Designing an antibody against an archaeal SCP2 domain protein

An arginine near the start of the target's chain brings a long, positively charged side chain to a mostly helical site, which also holds lysines, glutamates and several hydrophobic residues. The target is an SCP2 domain-containing protein from Candidatus Lokiarchaeota archaeon, and the binder is an antibody Fv.

Target sequence: MMIDSNRISVILQSLESTDEQFKASINKIMKIGLEIANNSEDFIDEMACYDDFICHVYVKDLDFNLWIHHEHKRLSFNTNYYEEHSNDIRIVHFILKKDILKKIIHRKMSASEAYMKGFIDIEGNIADAMMIKNMLQYFFKLLARVVLN

Starting design: VH: DVQLQESGPSLVKPSQTLSLTCSVTGDSITNDDWSWIRKFPGNRLEYMGFVNSAGNALYNPSLKSRISITRDTSKNQYYLDLNSVTTEDTATYYCANDEGDYWGQGTLVTVSA VL: DIVLTQSPATLSVTPGNSVSLSCRASQSVKIFLHWYQQKSHESPRLLIKYAKIRASGIPSRFSGSGSGTDFTLSINSVETEDFGMYFCQQTVTYPATFGGGTKLEIK

This is the structural model for those sequences.
């Protein structure tokens, strides 16, 4: 097996490996991606159009949590098992399996398509979920433009 | 507040194994990727490799047959083993997180008979 | 391996003046180019990541520009604590590699 020396390709390939490598790859993708996005003028201007929120991605077959926070035009994340939050916070939970998340990351299936097919359960306000989906689409477009070109 | 500290011998004989420890405080080593970098006399820096948050390592091909990077999550430490050293391995060795935000102070290792 | 060539090797400057340091890559590194400062007897300090992003706690007089193969670190109004070595690093391919460095010294 030839080892790809491209760092982003190595990270994306490890999504296909063990569950622990999948979690490590998600962590690394988020660290790199949020660093770039939080310092892109286009992204910051777009985020000014959005209220603060928490997006929780739960990969149920791995019992793996990804908490994405938007606060004052900045994104942050963590992978803690649990978070406490007040009832006033906009929070939406997206619940799916590992294979579905892999397909979305590889752009083999859209998040909207996965929801329509019943592969994603959503807990929280549906309008907030649509807002978060639009923000995430913008985030991934930015990353594709900057990282892949 | 993350801090890194290298420890290990300052003098190693040729053909022996150079073994260093990086002790990490202020965060769990399972939350990041952790690297070893060395600086040769003459200010040349060389990236040696890293161990990722899941415990897998990737090495500079120039060192692959000689290098091992491992960790102990219970001690919050990660390690460098460099086998079969020569005088050309004399350098200041640094541990760092792979993104480069945090570095140890560095430890000079001299390889001499 | 990707070779990074830094110029000039040494740069003498009077405090208060501005300088630019060059880093050129042997092939495209896209935006995966980072800048470090290393003063005598200290560890490297990350200044700029991903070509243009100042690391936490880095003064605004430091800025980075460029993409692909040609990169510049600019220091506006050099201060006495800025003297030392500056290295660029690419992380687009393994192994990550460093430039040979530029020494910034008092004129």
């Amino acid at each position: 097996m030839m080892i790809d020396s491209n760092r982003i390709s190595v990270i994306l390939q490890s999504l296909e490996s063990t569950d622990e490598q999948f979690k490590a790859s998600i962590n690394k993708i988020m660290k790199i991606g949020l660093e770039i996005a939080n310092n892109s003028e286009d992204f910051i201007d777009e985020m000014a159009c959005y209220d603060d929120f928490i997006c929780h991605v739960y990969v149920k077959d791995l019992d793996f949590n990804l908490w994405i926070h938007h606060e004052h035009k900045r994104l942050s994340f963590n992978t803690n098992y649990y978070e406490e939050h007040s009832n006033d916070i906009r929070i939406v939970h997206f619940i799916l399996k590992k294979d579905i998340l892999k397909k979305i990351i590889h752009r083999k299936m859209s998040a909207s398509e996965a929801y329509m097919k019943g592969f994603i359960d959503i807990e929280g306000n549906i309008a907030d979920a649509m807002m978060i989906k639009n923000m995430l689409q913008y985030f991934f477009k930015l990353l594709a433009r900057v990282v892949l070109n | 507040d993350v801090q890194l500290q290298e420890s290990g011998p300052s003098l190693v004989k040729p053909s022996q194994t150079l073994s260093l420890t990086c002790s990490v405080t202020g965060d769990s080593i399972t939350n990041d990727d952790w690297s070893w970098i060395r600086k040769f006399p003459g200010n040349r820096l060389e990236y040696m490799g890293f161990v990722n948050s899941a415990g897998n390592a990737l090495y500079n091909p120039s060192l692959k047959s000689r290098i091992s990077i491992t960790r102990d999550t219970s001690k919050n430490q990660y390690y460098l083993d460099l086998n079969s050293v020569t005088t050309e391995d004399t350098a200041t060795y640094y541990c760092a997180n792979d993104e480069g935000d945090y570095w140890g102070q560095g430890t000079l290792v001299t390889v001499s008979a | 391996d990707i070779v990074l060539t830094q110029s000039p090797a040494t740069l003498s400057v009077t405090p208060g003046n501005s300088v630019s340091l060059s880093c050129r890559a042997s092939q495209s590194v896209k935006i995966f180019l980072h800048w470090y400062q290393q003063k005598s007897h200290e560890s490297p300090r990350l200044l700029i990541k991903y070509a243009k992003i100042r690391a936490s706690g880095i003064p605004s007089r430091f800025s980075g520009s460029g993409s692909g193969t040609d990169f510049t670190l600019s220091i506006n109004s050099v201060e006495t604590e800025d003297f030392g070595m500056y290295f660029c690093q690419q992380t687009v391919t393994y192994p990550a590699t460093f430039g040979g460095g530029t020494k910034l010294e008092i004129k």

All structures here are computed, and the effect of each substitution is inferred from them rather than measured. Numbering is sequential along each chain. Antibody residues carry VH or VL, and residues without a prefix belong to the target.

At the start, that arginine, R7, shares the acids VH D98 and VH E99 with K28. VH also reaches E20, Q21 and K31, while VL meets S5 to I8, the helix from I32 to N39, and the target's tail. Each candidate is built from the best design so far and compared with it.

What does VH N52D do to a CDR-H2 asparagine that hydrogen-bonds to Q21?

Prediction: Computed binding goes down sharply, and the starting design stays. The model finds no reliable arrangement of the complex. Aspartate keeps the shape of asparagine but cannot donate a hydrogen bond, and its charge may be unwelcome beside a helix that carries E20.

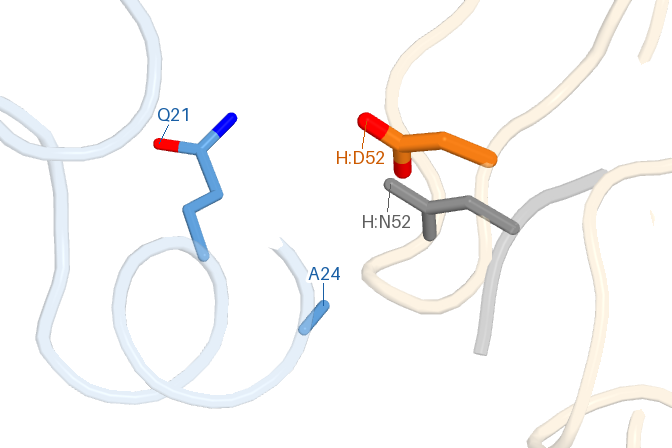
VH N52D is shown with Q21 and A24; in the close-ups, the old side chain is gray, the new one orange and target residues blue. Only one of the repeated predictions is pictured each time, with dashes for its possible hydrogen bonds; the text goes by what most predictions agree on, which may be fewer bonds.

How does VH A54P + VH D98T + VH E99G fare, when the alanine rests against E20 and Q21 and both acids form salt bridges with R7 and K28?

Prediction: Predicted affinity is far lower, so none of these is kept. No dependable placement emerges. Removing both CDR-H3 charges is a plausible cause, but proline could also distort CDR-H2, and the effects cannot be separated.

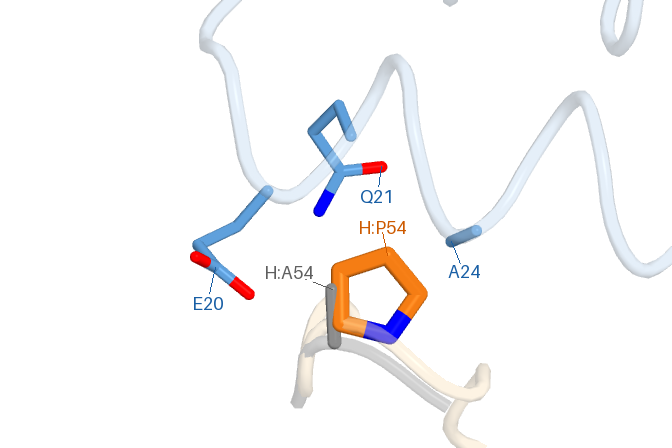
VH A54P is shown with E20, Q21 and A24, the candidate overlaid on the earlier design's pose.

What about VH A54V + VL V92S + VL T93D? The alanine touches E20 and Q21, the valine's backbone bonds to that of R7, and the threonine lies against S5.

Prediction: Computed binding goes up, and all three are carried forward. VL D93 adds a hydrogen bond to S5, VL S92 keeps the backbone bond, and VH V54 touches only E20. VL K30 gains contact with V147, while VH N56 leaves Q21 and the salt bridges from VH D32 to K31 and VH D98 to R7 disappear. An aspartate accepting a bond from the polar S5 loop may help, though no single substitution can take the credit.

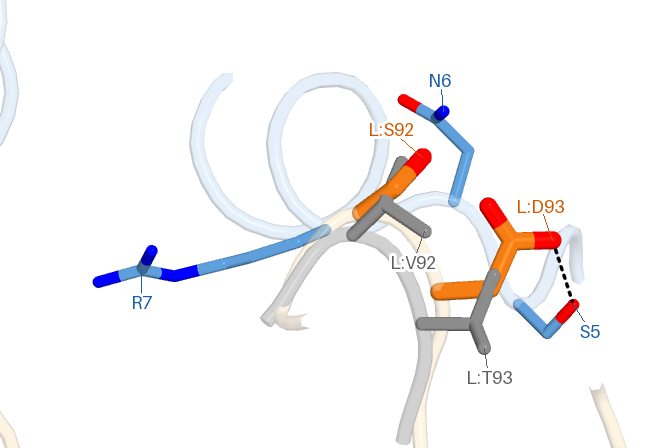
VL T93D and VL V92S are shown with S5, N6 and R7.

What follows from VL K30N + VL K52W, where the first lysine leans on V147 and N149 and the second has no lasting target contact?

Prediction: Predicted affinity is higher, making this the best design so far. VL N30 touches V147 and hydrogen-bonds to its backbone. VL W52 lies against V146 and bonds to the backbone of N39. Tryptophan offers both a broad hydrophobic face and an NH donor, which may suit this spot between helix and tail, although the two substitutions share the result.

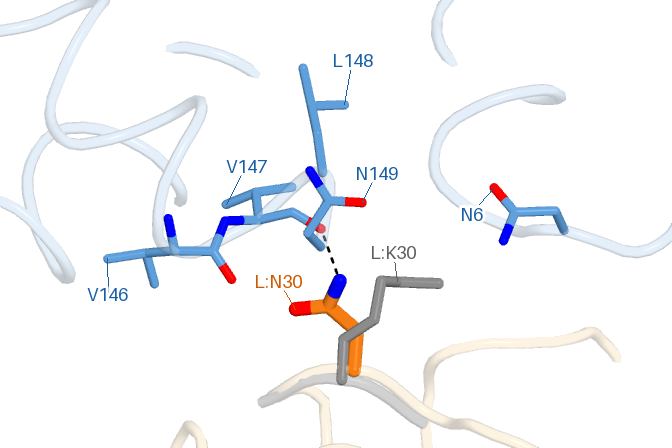
VL K30N is shown with N6 and the tail from V146 to N149.

How does VH D33Q play out, given the aspartate's salt bridge with K28?

Prediction: There is a large drop in computed binding, and the aspartate stays. Glutamine only grazes K28, which also loses its bridge to VH E99. New contacts appear with M2, D4 and N6, but VL F32 leaves V147 and VL W52 loses its bond to N39. A neutral amide apparently cannot replace the charge facing this lysine.

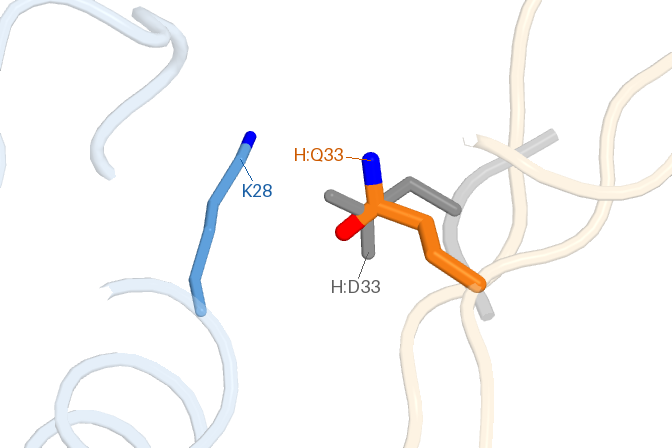
VH D33Q is shown with K28.

What happens with VL N30V, at the asparagine that touches V147 and bonds to its backbone?

Prediction: Predicted affinity is about the same, and the asparagine is retained. Valine gives up the hydrogen bond and rests against N149 instead. That bond therefore seems dispensable, perhaps because the end of the target's chain offers more than one way to make contact.

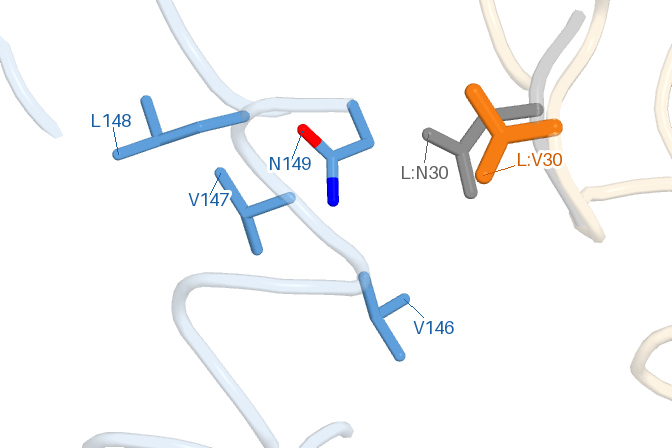
VL N30V is shown with V146, V147, L148 and N149.

Where does VL N30K + VL W52H + VL D93S lead? These residues currently hydrogen-bond to the V147 backbone, the N39 backbone and S5, respectively.

Prediction: Computed binding goes down steeply, and the set is discarded. VL K30 still bonds to V147 and also touches N149, but VL H52 holds no consistent contact and VL S93 hardly reaches S5. The two shortened side chains are the likelier causes, though neither is tested alone.

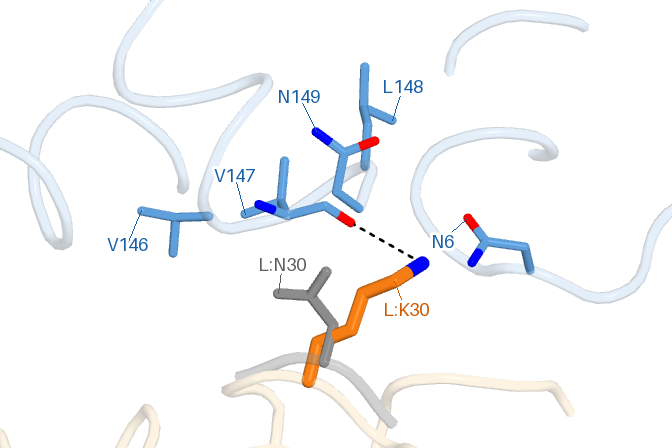
VL N30K is shown with N6 and the tail from V146 to N149.

What is the effect of VH F50W, at a CDR-H2 phenylalanine with no persistent target contact?

Prediction: Predicted affinity is much lower, so phenylalanine remains. Tryptophan finds no stable contact either, and VL I53 loses touch with E35. The contacts do not explain so large a drop; the bigger ring may crowd neighboring antibody residues.

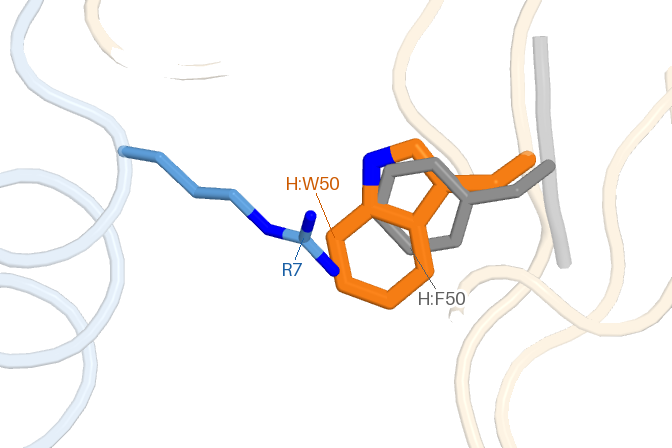
VH F50W is shown with R7.

How does VH N52S + VL D93S compare, when the asparagine hydrogen-bonds to Q21 and the aspartate to S5?

Prediction: The candidate is set aside, as computed binding goes down by a wide margin. Its position on the target is uncertain. Serine can form hydrogen bonds but may be too short at either site. Together with VH N52D, this suggests a need for the amide at VH 52, although the second substitution clouds the comparison.

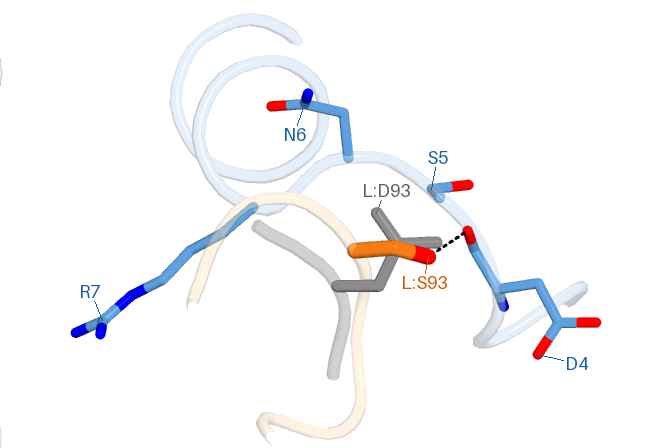
VL D93S is shown with D4, S5, N6 and R7.

What comes of VH E99W, where the glutamate forms a salt bridge with K28?

Prediction: Predicted affinity is lower, and glutamate is kept. Tryptophan touches N6, K31 and I32, and VL N30 gains a bond to the V146 backbone. However, the salt bridge is gone, as are the hydrogen bonds from VH N31 to K31 and from VH N52 and VH N56 to Q21. The bulky ring probably wins its contacts by disturbing the polar ones nearby.

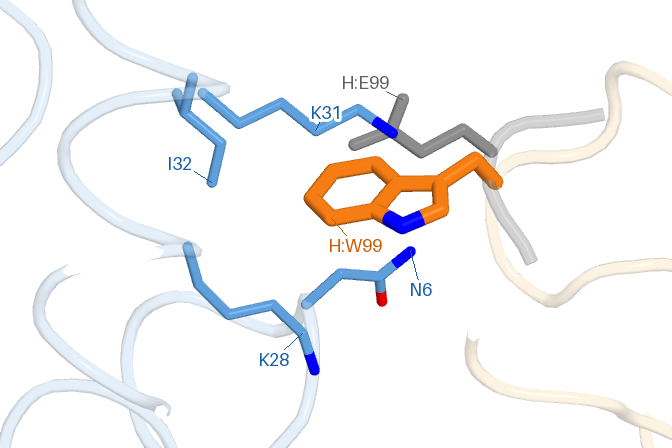
VH E99W is shown with N6, K28, K31 and I32.

What does VL K49Y bring to a framework position whose lysine lies against E35 and forms a salt bridge with it?

Prediction: Computed binding goes down heavily, so the lysine stays. The model cannot place the antibody with confidence. Tyrosine has no positive charge to offer E35 and is less flexible, so this framework residue appears to be a working part of the interface.

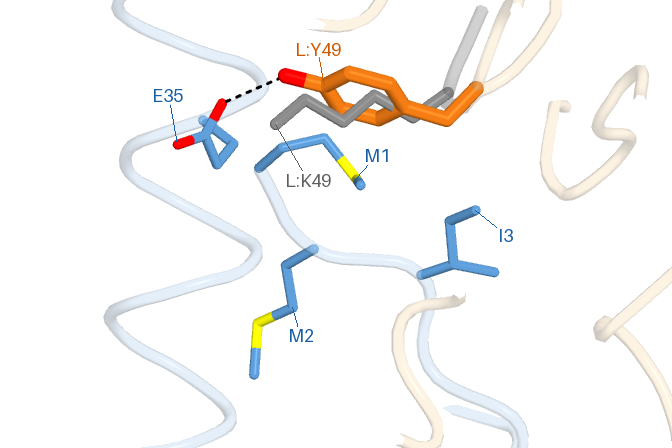
VL K49Y is shown with M1, M2, I3 and E35.

And VH D32S, at a CDR-H1 aspartate that now only brushes K31?

Prediction: Predicted affinity is far lower, and the substitution is dropped. Serine makes no regular contact, the antibody shifts on the target, and VL S92 and VL D93 lose their hydrogen bonds to R7 and S5. The aspartate's faint contact does not account for this; it may support the loop's shape or attract the nearby lysines from a distance.

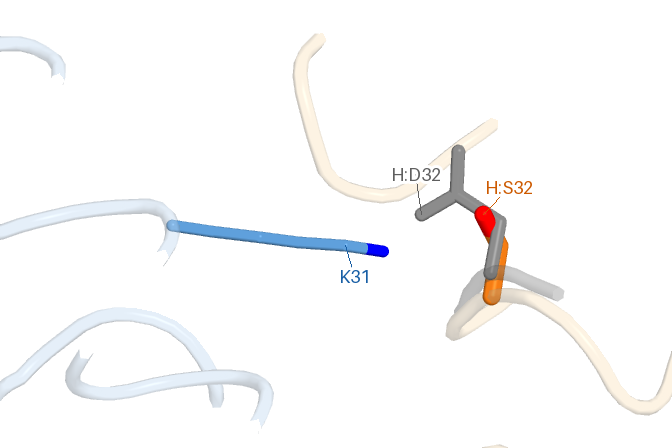
VH D32S is shown with K31.

How does VL A96F turn out, at a CDR-L3 alanine with no sustained target contact?

Prediction: Computed binding goes up, and this becomes the best design so far. Phenylalanine lies against R7, and VH D98 gains a salt bridge with K28. The ring probably fills space that alanine leaves empty, and an aromatic face is a good partner for arginine's long chain and flat, charged tip.

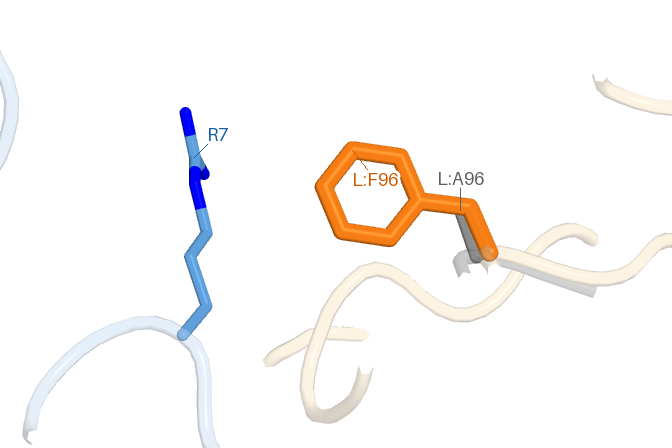
VL A96F is shown with R7.

What about VH N31R + VL S92N, where both residues hydrogen-bond through backbone, to K31 and R7 respectively?

Prediction: Predicted affinity hardly moves, and the pair is not adopted. Both bonds survive, as suits contacts that rely on the main chain. VL N92 adds a bond to N6 while VL D93 loses one, VH D32 regains its bridge to K31, and VL Y50 touches I36. The gains and the loss may roughly cancel.

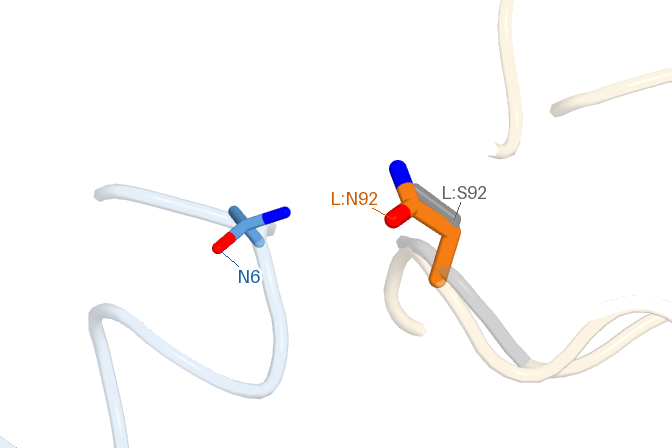
VL S92N is shown with N6.

What results from VH V54R + VH E99Y + VL D93S? The valine rests on E20, the glutamate now just skims K31, and the aspartate hydrogen-bonds to S5 and N6.

Prediction: Computed binding goes down a long way, and all three are rejected. No trustworthy arrangement is found. The candidate removes two acids and adds a positive charge against a site that already has several, which may be unfavorable, but the cause cannot be pinned on one position.

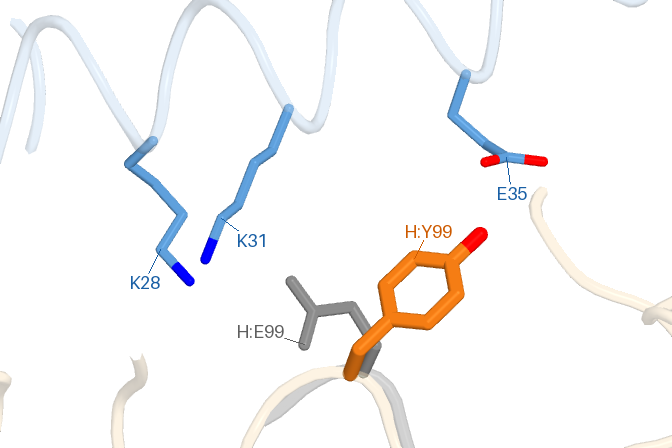
VH E99Y is shown with K28, K31 and E35, the candidate overlaid on the earlier design's pose.

The best design overall carries VH A54V + VL K30N + VL K52W + VL V92S + VL T93D + VL A96F. Its predicted affinity is far higher than the starting design's, and its interface is modelled with confidence.

Final design: VH: DVQLQESGPSLVKPSQTLSLTCSVTGDSITNDDWSWIRKFPGNRLEYMGFVNSVGNALYNPSLKSRISITRDTSKNQYYLDLNSVTTEDTATYYCANDEGDYWGQGTLVTVSA VL: DIVLTQSPATLSVTPGNSVSLSCRASQSVNIFLHWYQQKSHESPRLLIKYAWIRASGIPSRFSGSGSGTDFTLSINSVETEDFGMYFCQQTSDYPFTFGGGTKLEIK

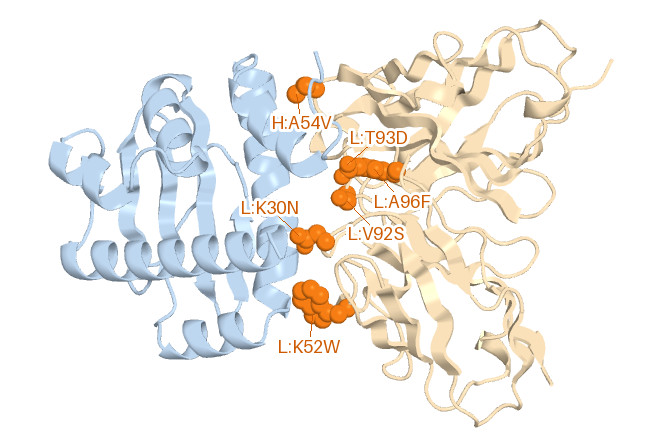
The final complex is shown with the target pale blue, the binder pale orange and side chains that differ from the start as orange spheres.

The predictions favor a binder that meets this target's charges with opposite ones: acids at VH 33 and VH 98 for K28 and R7, and lysine at VL 49 for E35. R7 also suits an aromatic ring at VL 96, and Q21 an asparagine at VH 52. Aspartate at VL 93 for S5 and N6, and tryptophan at VL 52 near N39, are favored too, though only tested alongside other substitutions. VL I31, VL F32 and VL Y50 supply hydrophobic contact with I8, I32, I36 and the tail valines throughout the final interface, but none is varied.

There appears to be some freedom at VL 30, VL 92 and VH 31. The predictions argue against removing the charged partners, putting an acid at VH 52, placing tryptophan at VH 50 or VH 99, or treating VH D32 as expendable because it makes so little contact.